Designing a nanobody against a GspG-family domain

A sheet covered with small side chains is a difficult surface to grip. Alanine, threonine and cysteine offer little to wrap around, and polar groups in the neighboring loops give up water only at a cost. Such is the site considered here, on the type II secretion system protein GspG C-terminal domain-containing protein from Candidatus Amesbacteria. All structures and effects on binding are a prediction model's estimates, not measurements.

Target sequence: MSIIGVLAGSTVLISISTNLQRGRDTKRKADLTAIQSALEIYRSDIGAYPAGTGTLSPTYMGTVPTDPKTKQAYAFTPAGTAYILCATLENPAGAYCVSNP

Starting nanobody sequence: QVQLQESGGGLVQAGGSLRLSCAASGSTSSIFLMGWYRQAPGKLRELVAAITSGGTTLYADSVKGRFTISRDNAKNTVYLQMNSLKAEDTAVYYCNALSDLDGKINEYWGQGTQVTVSS

In silico complex, binder last:
């Protein structure tokens, strides 16, 4: 039982928590799509993906989004003309990974 | 906490093959990406291959077609099958894993295994 459940009643707090998790997961997926779009523009200009997503700002996207809860950069594993980009989801928990086209 | 143990390195003739293994122990259910990096003397560490928990693979251009990464989910072990080895593949090979622990991404490294390719 979380502290949140004690403060607001279990049924209401579980529903609010689930909706917040789904909202953050939706942002995570949208963030990965936005980063992918910027990565493609970068690759078009440079011929390879960058060593890190931080390189995309400011030229390819104004601010590189981070995880809405932890504020960490999304996990980015580049390999020249390929990459894997992952977010950690909350509901259901687990990694959500996308790769180069 | 995750611990990674590499094995399978050694000396091999050019054109030969080696299979590296990396066994993960500890909090392994949270691992979502495992892979291999290598570092030759005087060079930066570079990605060789990676595999997600879902089976999606990634290869450096220099090894594509020669190396194959695979995983055994039951053993929490990843393998790197290295075929058609070249002198340029000589390096220390490091296993790497990314895990999701309480929403935070953590990175773990093995101690490395030497691969030496002779002519």
């Amino acid at each position: 039982m979380s502290i949140i459940g004690v403060l607001a009643g279990s049924t209401v707090l579980i529903s609010i928590s689930t909706n917040l998790q789904r909202g953050r997961d939706t942002k995570r997926k949208a963030d990965l799509t936005a980063i992918q779009s910027a990565l493609e523009i970068y690759r078009s200009d440079i011929g390879a993906y960058p060593a890190g997503t931080g390189t995309l700002s400011p030229t390819y996207m104004g601010t590189v989004p981070t995880d809405p809860k932890t504020k960490q950069a999304y996990a980015f594993t580049p390999a020249g003309t390929a990459y894997i980009l992952c977010a950690t989801l909350e509901n259901p928990a687990g990694a959500y990974c996308v790769s180069n086209p | 906490q995750v611990q990674l143990q590499e094995s399978g390195g050694g000396l091999v003739q050019a054109g030969g093959s080696l299979r590296l293994s990396c066994a993960a122990s500890g909090s392994t259910s949270s691992i979502f990406l495992m892979g291999w990096y290598r570092q030759a003397p005087g060079k930066l560490r570079e990605l060789v291959a990676a595999i997600t928990s879902g089976g999606t693979t990634l290869y450096a251009d220099s090894v594509k077609g020669r190396f194959t990464i695979s995983r055994d989910n039951a053993k929490n072990t990843v393998y790197l099958q290295m075929n058609s080895l070249k002198a340029e593949d000589t390096a220390v090979y490091y296993c790497n894993a990314l895990s999701d622990l309480d929403g935070k991404i953590n990175e773990y490294w093995g101690q490395g295994t030497q691969v030496t390719v002779s002519s």

Residues are numbered sequentially along each chain, not by an antibody scheme. In the starting model, the binder's Phe32 and Leu33 in CDR1, Thr52 and Leu58 in CDR2, and framework Leu47 lie against the target's strands. Framework Asp61 hydrogen-bonds to target Thr81, while Asp100 and Ile105 in CDR3 meet target Thr88. Each candidate makes substitutions in the best binder design so far and is compared with it.

With Phe32Thr + Leu58Val, the binder's hold is predicted to loosen greatly. Phe32 covers target Ala75, Cys86 and Ala95, and Leu58 spans target Thr77, Ala79, Ala82, Tyr83 and Ile84. The smaller replacements yield no reliable complex. Lost nonpolar surface is a plausible cause, though neither substitution is isolated.

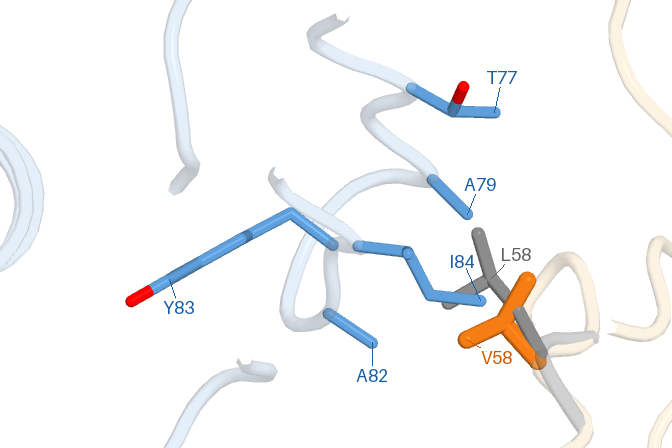
Leu58Val is laid onto the earlier pose near target Thr77, Ala82 and Ile84, with the old side chain gray, the new one orange and target residues blue. Dashes in these pictures mark polar contacts in a single prediction; the description keeps to bonds found in a majority of the models.

For Leu58Thr alone, binding is expected to fall far below that of the starting design. Again the binder cannot be placed with confidence. Threonine is shorter than leucine and brings a hydroxyl to a largely nonpolar patch, so it probably fits poorly in both size and polarity.

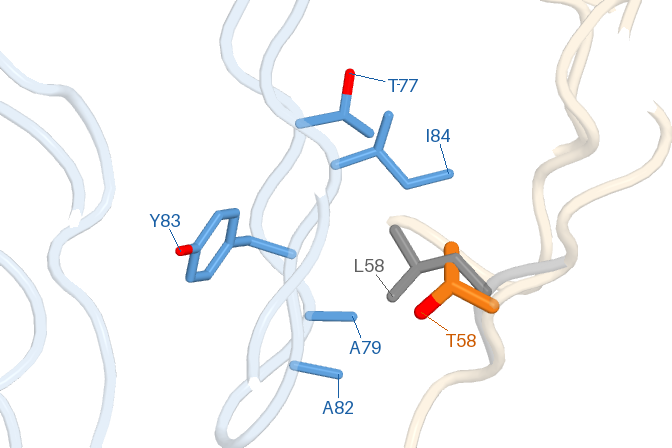
Leu58Thr is laid onto the earlier pose near target Ala82, Tyr83 and Ile84.

The prediction for Leu58Ile is favorable, and this candidate becomes the best design so far. Isoleucine keeps target Ala82, Tyr83 and Ile84, with less contact at Thr77 and Ala79. Elsewhere, binder Leu33 gains packing against target Ile84, and binder Asp61 against target Thr81. Isoleucine has leucine's volume but branches nearer the backbone, which may let its neighbors settle closer.

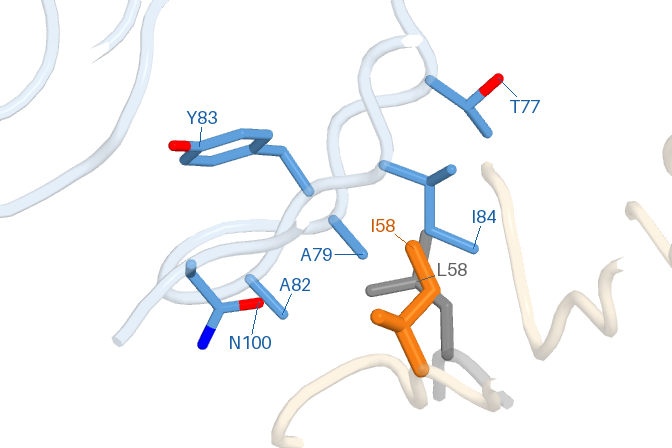
Leu58Ile is shown with target Thr77, Ala82, Tyr83 and Ile84.

Were the binder to take on Phe32Ser + Tyr59His, the predicted result would be a large loss of binding. No dependable pose emerges. Tyr59 in CDR2 only grazes target Ala79 and Ala82, so removal of the Phe32 ring from target Ala75, Cys86 and Ala95 is the likelier cause, although the pair leaves this unproven.

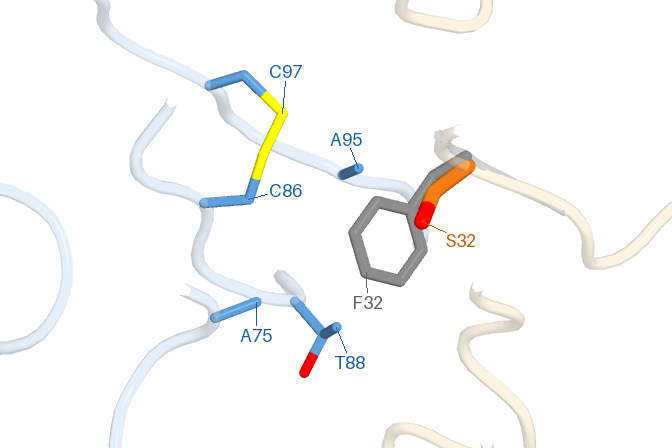
Phe32Ser is laid onto the earlier pose near target Ala75, Cys86 and Ala95.

Asp100Ala + Gly103Phe likely makes a tighter binder, and both CDR3 substitutions are carried forward. Ala100 keeps aspartate's contact with target Thr88. Whereas Gly103 merely brushes target Thr70, Gln72 and Thr88, Phe103 rests against Glu90 and makes a backbone hydrogen bond to Thr88. Added surface could help, as could removing a negative charge near target Glu90; their shares cannot be separated.

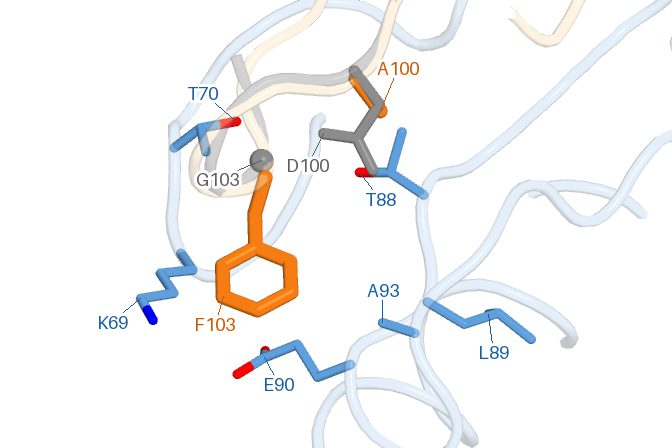
Gly103Phe + Asp100Ala is shown with target Thr88, Leu89 and Glu90.

With Phe103Leu, predicted affinity increases again, and leucine is retained. The backbone hydrogen bond is lost, as is a contact between binder Ile105 and target Ala75, but Leu103 lies against target Lys69, Thr70 and Thr88 as well as Glu90. Binder Asp61 also engages target Thr81 more fully. Even polar residues have carbon-rich stretches, and leucine may nestle among these better than a flat ring does.

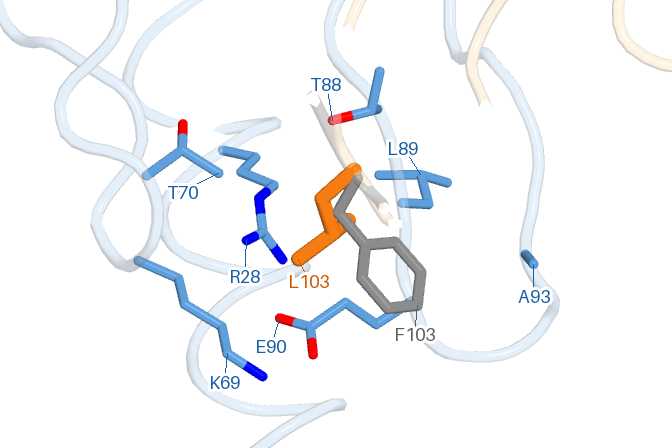
Phe103Leu is shown with target Lys69, Thr70, Thr88 and Glu90.

Provided Thr56Asp is present, the modelled hold on the target loosens. Thr56 in CDR2 skims target Ile84 and Ser99, and aspartate keeps only the faint contact with Ile84. A charge beside a nonpolar side chain may be costly, but such marginal contacts explain little.

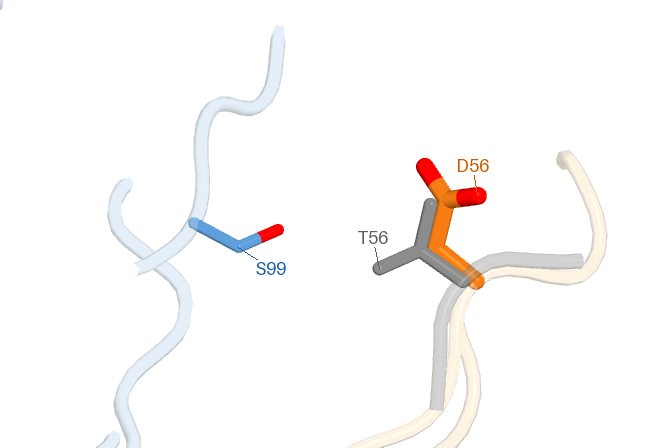
Thr56Asp is shown with target Ser99.

For Phe32Lys + Ile58Leu, binding is expected to decrease sharply. The binder no longer finds a convincing pose. Leu58 supports one in the starting design, so suspicion falls mainly on Lys32, which would bring a charge to the nonpolar surface of target Cys86 and Ala95.

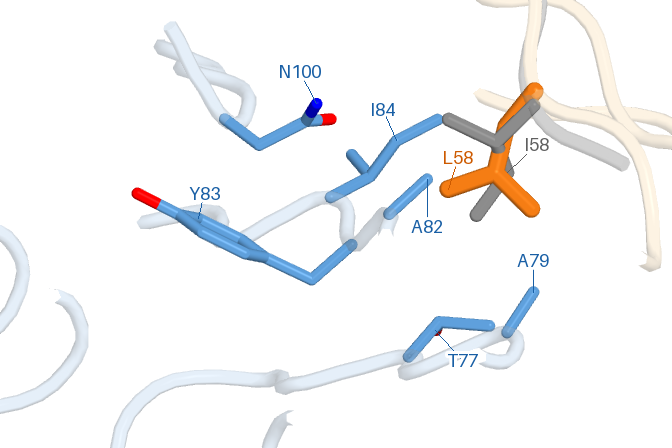
Ile58Leu is shown with target Thr77, Ala82, Tyr83 and Ile84.

The computed verdict on Thr56Ser + Ile58Val is strongly unfavorable. Each substitution removes one carbon. Ser56 has no lasting contact with the target, and Val58 keeps target Ala82, Tyr83 and Ile84 but loses Thr77. Binder Asp61 also loses its hydrogen bond to the backbone of target Thr81. Together, these small trims appear to leave CDR2 underpacked.

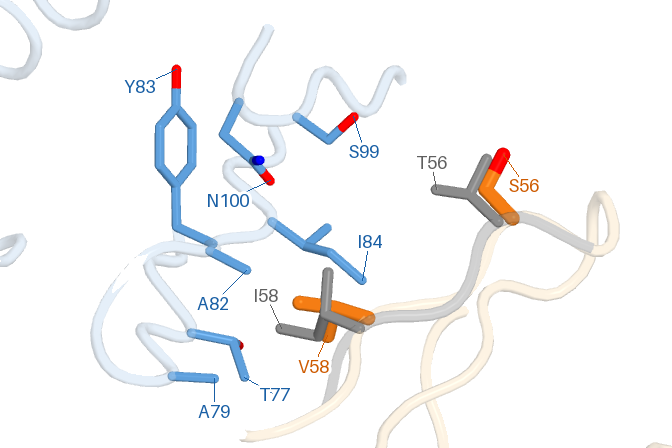
Ile58Val + Thr56Ser is shown with target Thr77, Ala82, Ile84 and Ser99.

Adopting Phe32Val + Leu103Arg would bring a severe predicted loss of binding. The complex can no longer be modelled reliably. Valine is nonpolar but may be too short to cover target Cys86 and Ala95. Arginine might pair with target Glu90, yet it would also approach Lys69 and replace leucine's close fit. Either substitution could be responsible.

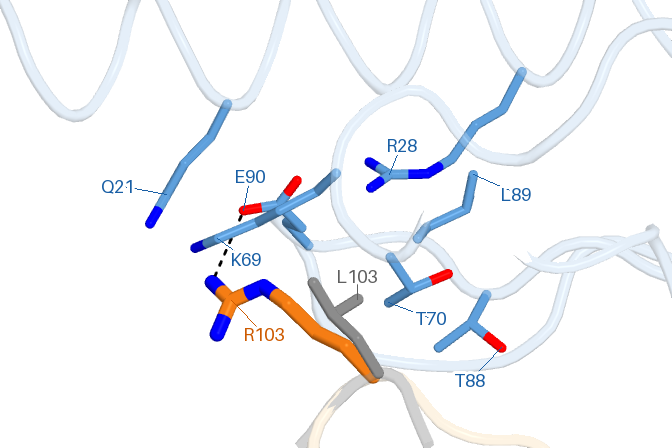
Leu103Arg is shown with target Lys69, Thr70, Thr88 and Glu90.

Ala50Thr likely makes a looser binder. Both side chains at this CDR2 position make only light contact with target Thr77 and Ile84. However, binder Leu33 loses target Thr77, and binder Asp61 loses its hydrogen bond to the target Thr81 backbone. The extra bulk may disturb neighboring contacts without adding any of its own.

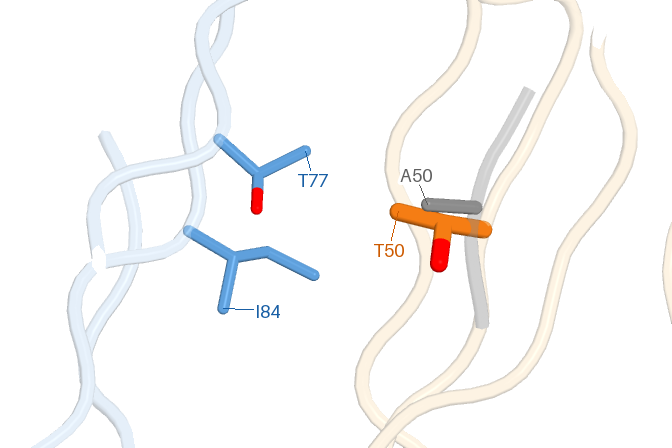
Ala50Thr is shown with target Thr77 and Ile84.

With Ile58Lys + Leu98Phe, predicted affinity drops steeply. No trustworthy pose remains. Lysine would put a charge where isoleucine meets target Thr77, Ala82, Tyr83 and Ile84. Phenylalanine enlarges a CDR3 residue that only brushes target Ala75 and Thr77, and it may lack room. The two effects are not distinguished.

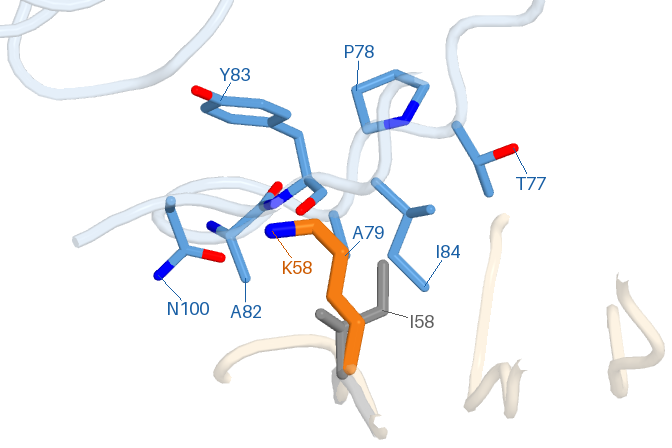
Ile58Lys is laid onto the earlier pose near target Thr77, Ala82 and Ile84.

With Ala100Gln + Ile105Tyr, the binder's hold is predicted to tighten, and both substitutions enter the best design so far. Gln100 keeps target Thr88, reaches Gly94, and hydrogen-bonds to the backbone of Leu89 and Gly94. Tyr105 leaves target Thr88 to lie along Gln72, Tyr74 and Ala75, bonding to the Ala73 backbone and, through its own backbone, to Gln72. Nearby, binder Lys104 gains target Thr70, and binder Leu103 trades packing on target Thr88 for a backbone hydrogen bond. Both new side chains combine carbon surface with a polar tip, which suits loops with accessible backbone.

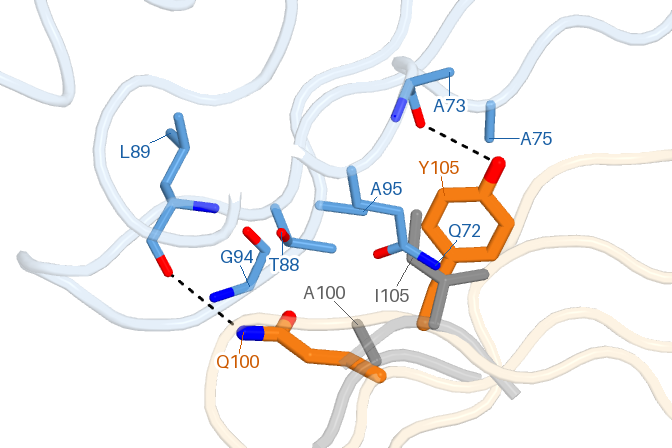
Ile105Tyr + Ala100Gln is shown with target Gln72, Ala73, Ala75, Leu89 and Gly94.

For Gln100Phe, binding is expected to stay about level, and glutamine is kept. Phenylalanine covers target Thr88 and Gly94 but cannot form glutamine's hydrogen bonds. Either those bonds add little over bonds to water, or the ring's larger surface makes up for them.

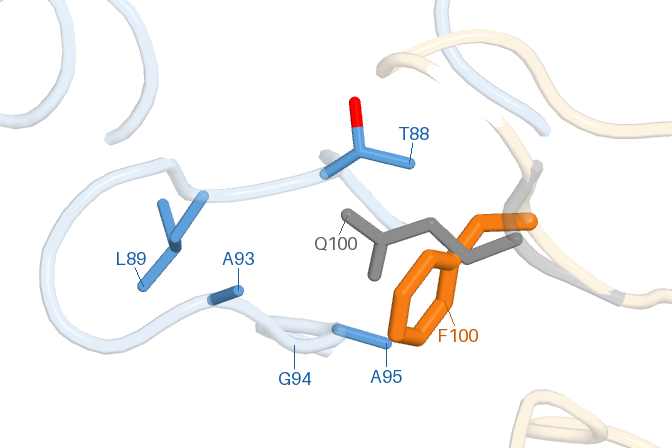
Gln100Phe is shown with target Thr88, Leu89 and Gly94.

The prediction for Thr52Ile is roughly neutral, so threonine stays. Both residues lie against target Ile84 and Cys97, suggesting that a branched shape matters more here than the hydroxyl. Binder Phe32 and Leu33 lose target Ala75 and Thr77, respectively, which may offset any benefit of a more nonpolar side chain.

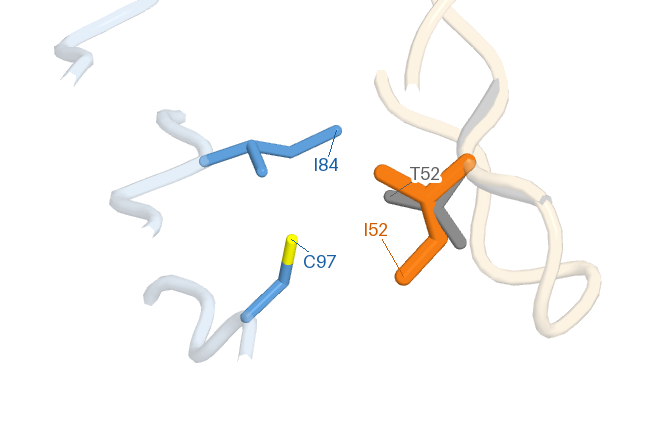
Thr52Ile is shown with target Ile84 and Cys97.

Were the binder to take on Leu98Pro, a large loss of binding would be expected. No credible pose is found, which leucine's slight contact with target Ala75 and Thr77 does not explain. Proline restricts the backbone and lacks an amide hydrogen, so it may distort the base of CDR3.

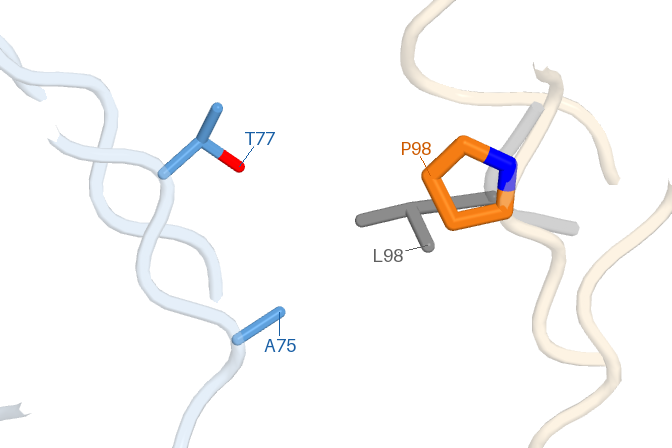
Leu98Pro is shown with target Ala75 and Thr77.

Tyr105Glu likely makes a much looser binder. Tyrosine's packing and hydrogen bonds along target Gln72 to Ala75 give way to a glancing contact with Ala75. Binder Gln100 also loses its bonds to target Leu89 and Gly94. The ring thus seems to help seat the whole loop, a role that a flexible, charged side chain fills poorly.

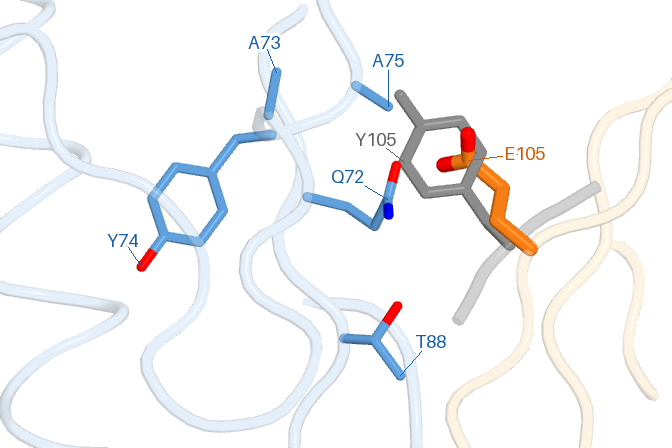
Tyr105Glu is shown with target Gln72, Ala73, Tyr74 and Ala75.

With Leu103Phe + Lys104Arg, predicted affinity decreases greatly. Phe103 lies against target Thr88 and Glu90 but loses Lys69, Thr70 and the backbone hydrogen bond. Arg104 only skims target Gln72, whereas lysine rests on both Thr70 and Gln72. Binder Tyr105 also loses its bond to target Ala73. The result agrees with the earlier preference for Leu103, though arginine may contribute.

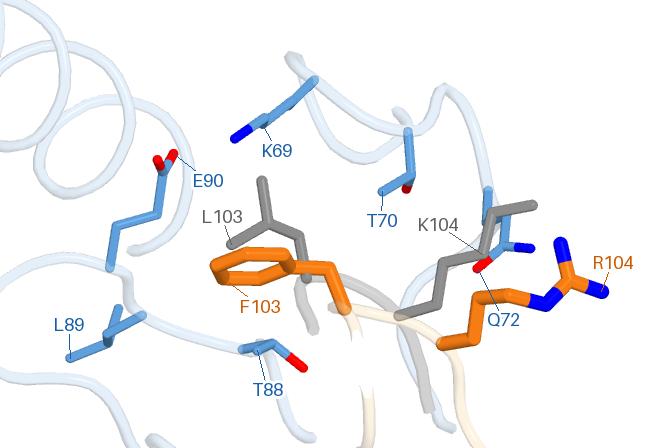
Leu103Phe + Lys104Arg is shown with target Lys69, Thr70, Gln72 and Glu90.

Given Phe32Met + Leu103Gly, the modelled hold loosens considerably. Met32 keeps target Cys86 and Ala95 and exchanges Ala75 for Ala87 and Thr88. Gly103, lacking a side chain, gives up leucine's contacts and just brushes target Thr70 and Gln72. Binder Leu33 loses target Thr77 and Ile84, and binder Ile58 loses Thr77. Methionine can apparently occupy the ring's patch, but its cost cannot be separated from that of glycine.

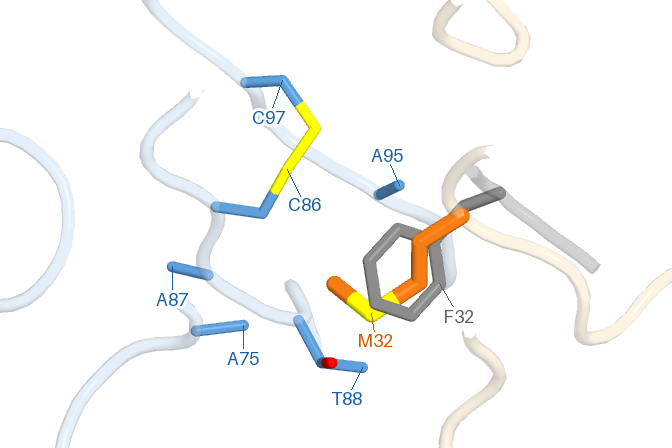
Phe32Met is shown with target Ala75, Cys86, Thr88 and Ala95.

The best design overall is the candidate that introduces Ala100Gln + Ile105Tyr. Relative to the start, it carries Leu58Ile + Asp100Gln + Gly103Leu + Ile105Tyr. It is predicted to bind far better, and its interface is modelled with confidence.

Final nanobody sequence: QVQLQESGGGLVQAGGSLRLSCAASGSTSSIFLMGWYRQAPGKLRELVAAITSGGTTIYADSVKGRFTISRDNAKNTVYLQMNSLKAEDTAVYYCNALSQLDLKYNEYWGQGTQVTVSS

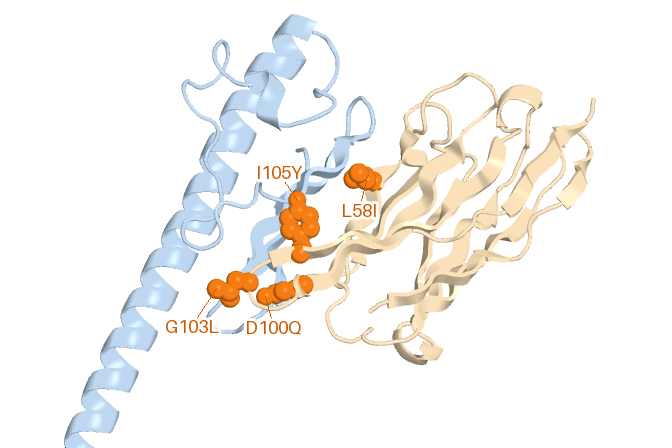
The final complex is shown with the target pale blue, the binder pale orange and side chains that differ from the start as orange spheres.

On the target's strands, the predictions favor closely fitted nonpolar side chains. Binder position 58 does best with isoleucine against target Thr77, Ala82, Tyr83 and Ile84, supported by binder Leu33, Leu47 and either threonine or isoleucine at 52. Binder Phe32 is best left over target Ala75, Cys86 and Ala95: every candidate replacing it fares much worse, although each also carries another substitution.

At the target's loops, the predictions favor carbon surface combined with hydrogen bonds. Binder Leu103 fits among target Lys69, Thr70 and Glu90, binder Lys104 and Tyr105 follow the stretch from target Thr70 to Ala75, and binder Asp61 meets target Thr81. Binder position 100 accepts glutamine or phenylalanine over target Thr88 and Gly94. The changes to avoid in the binder are smaller or polar residues at 32 and 58, threonine at 50, proline at 98, and acidic residues at 56 and 105.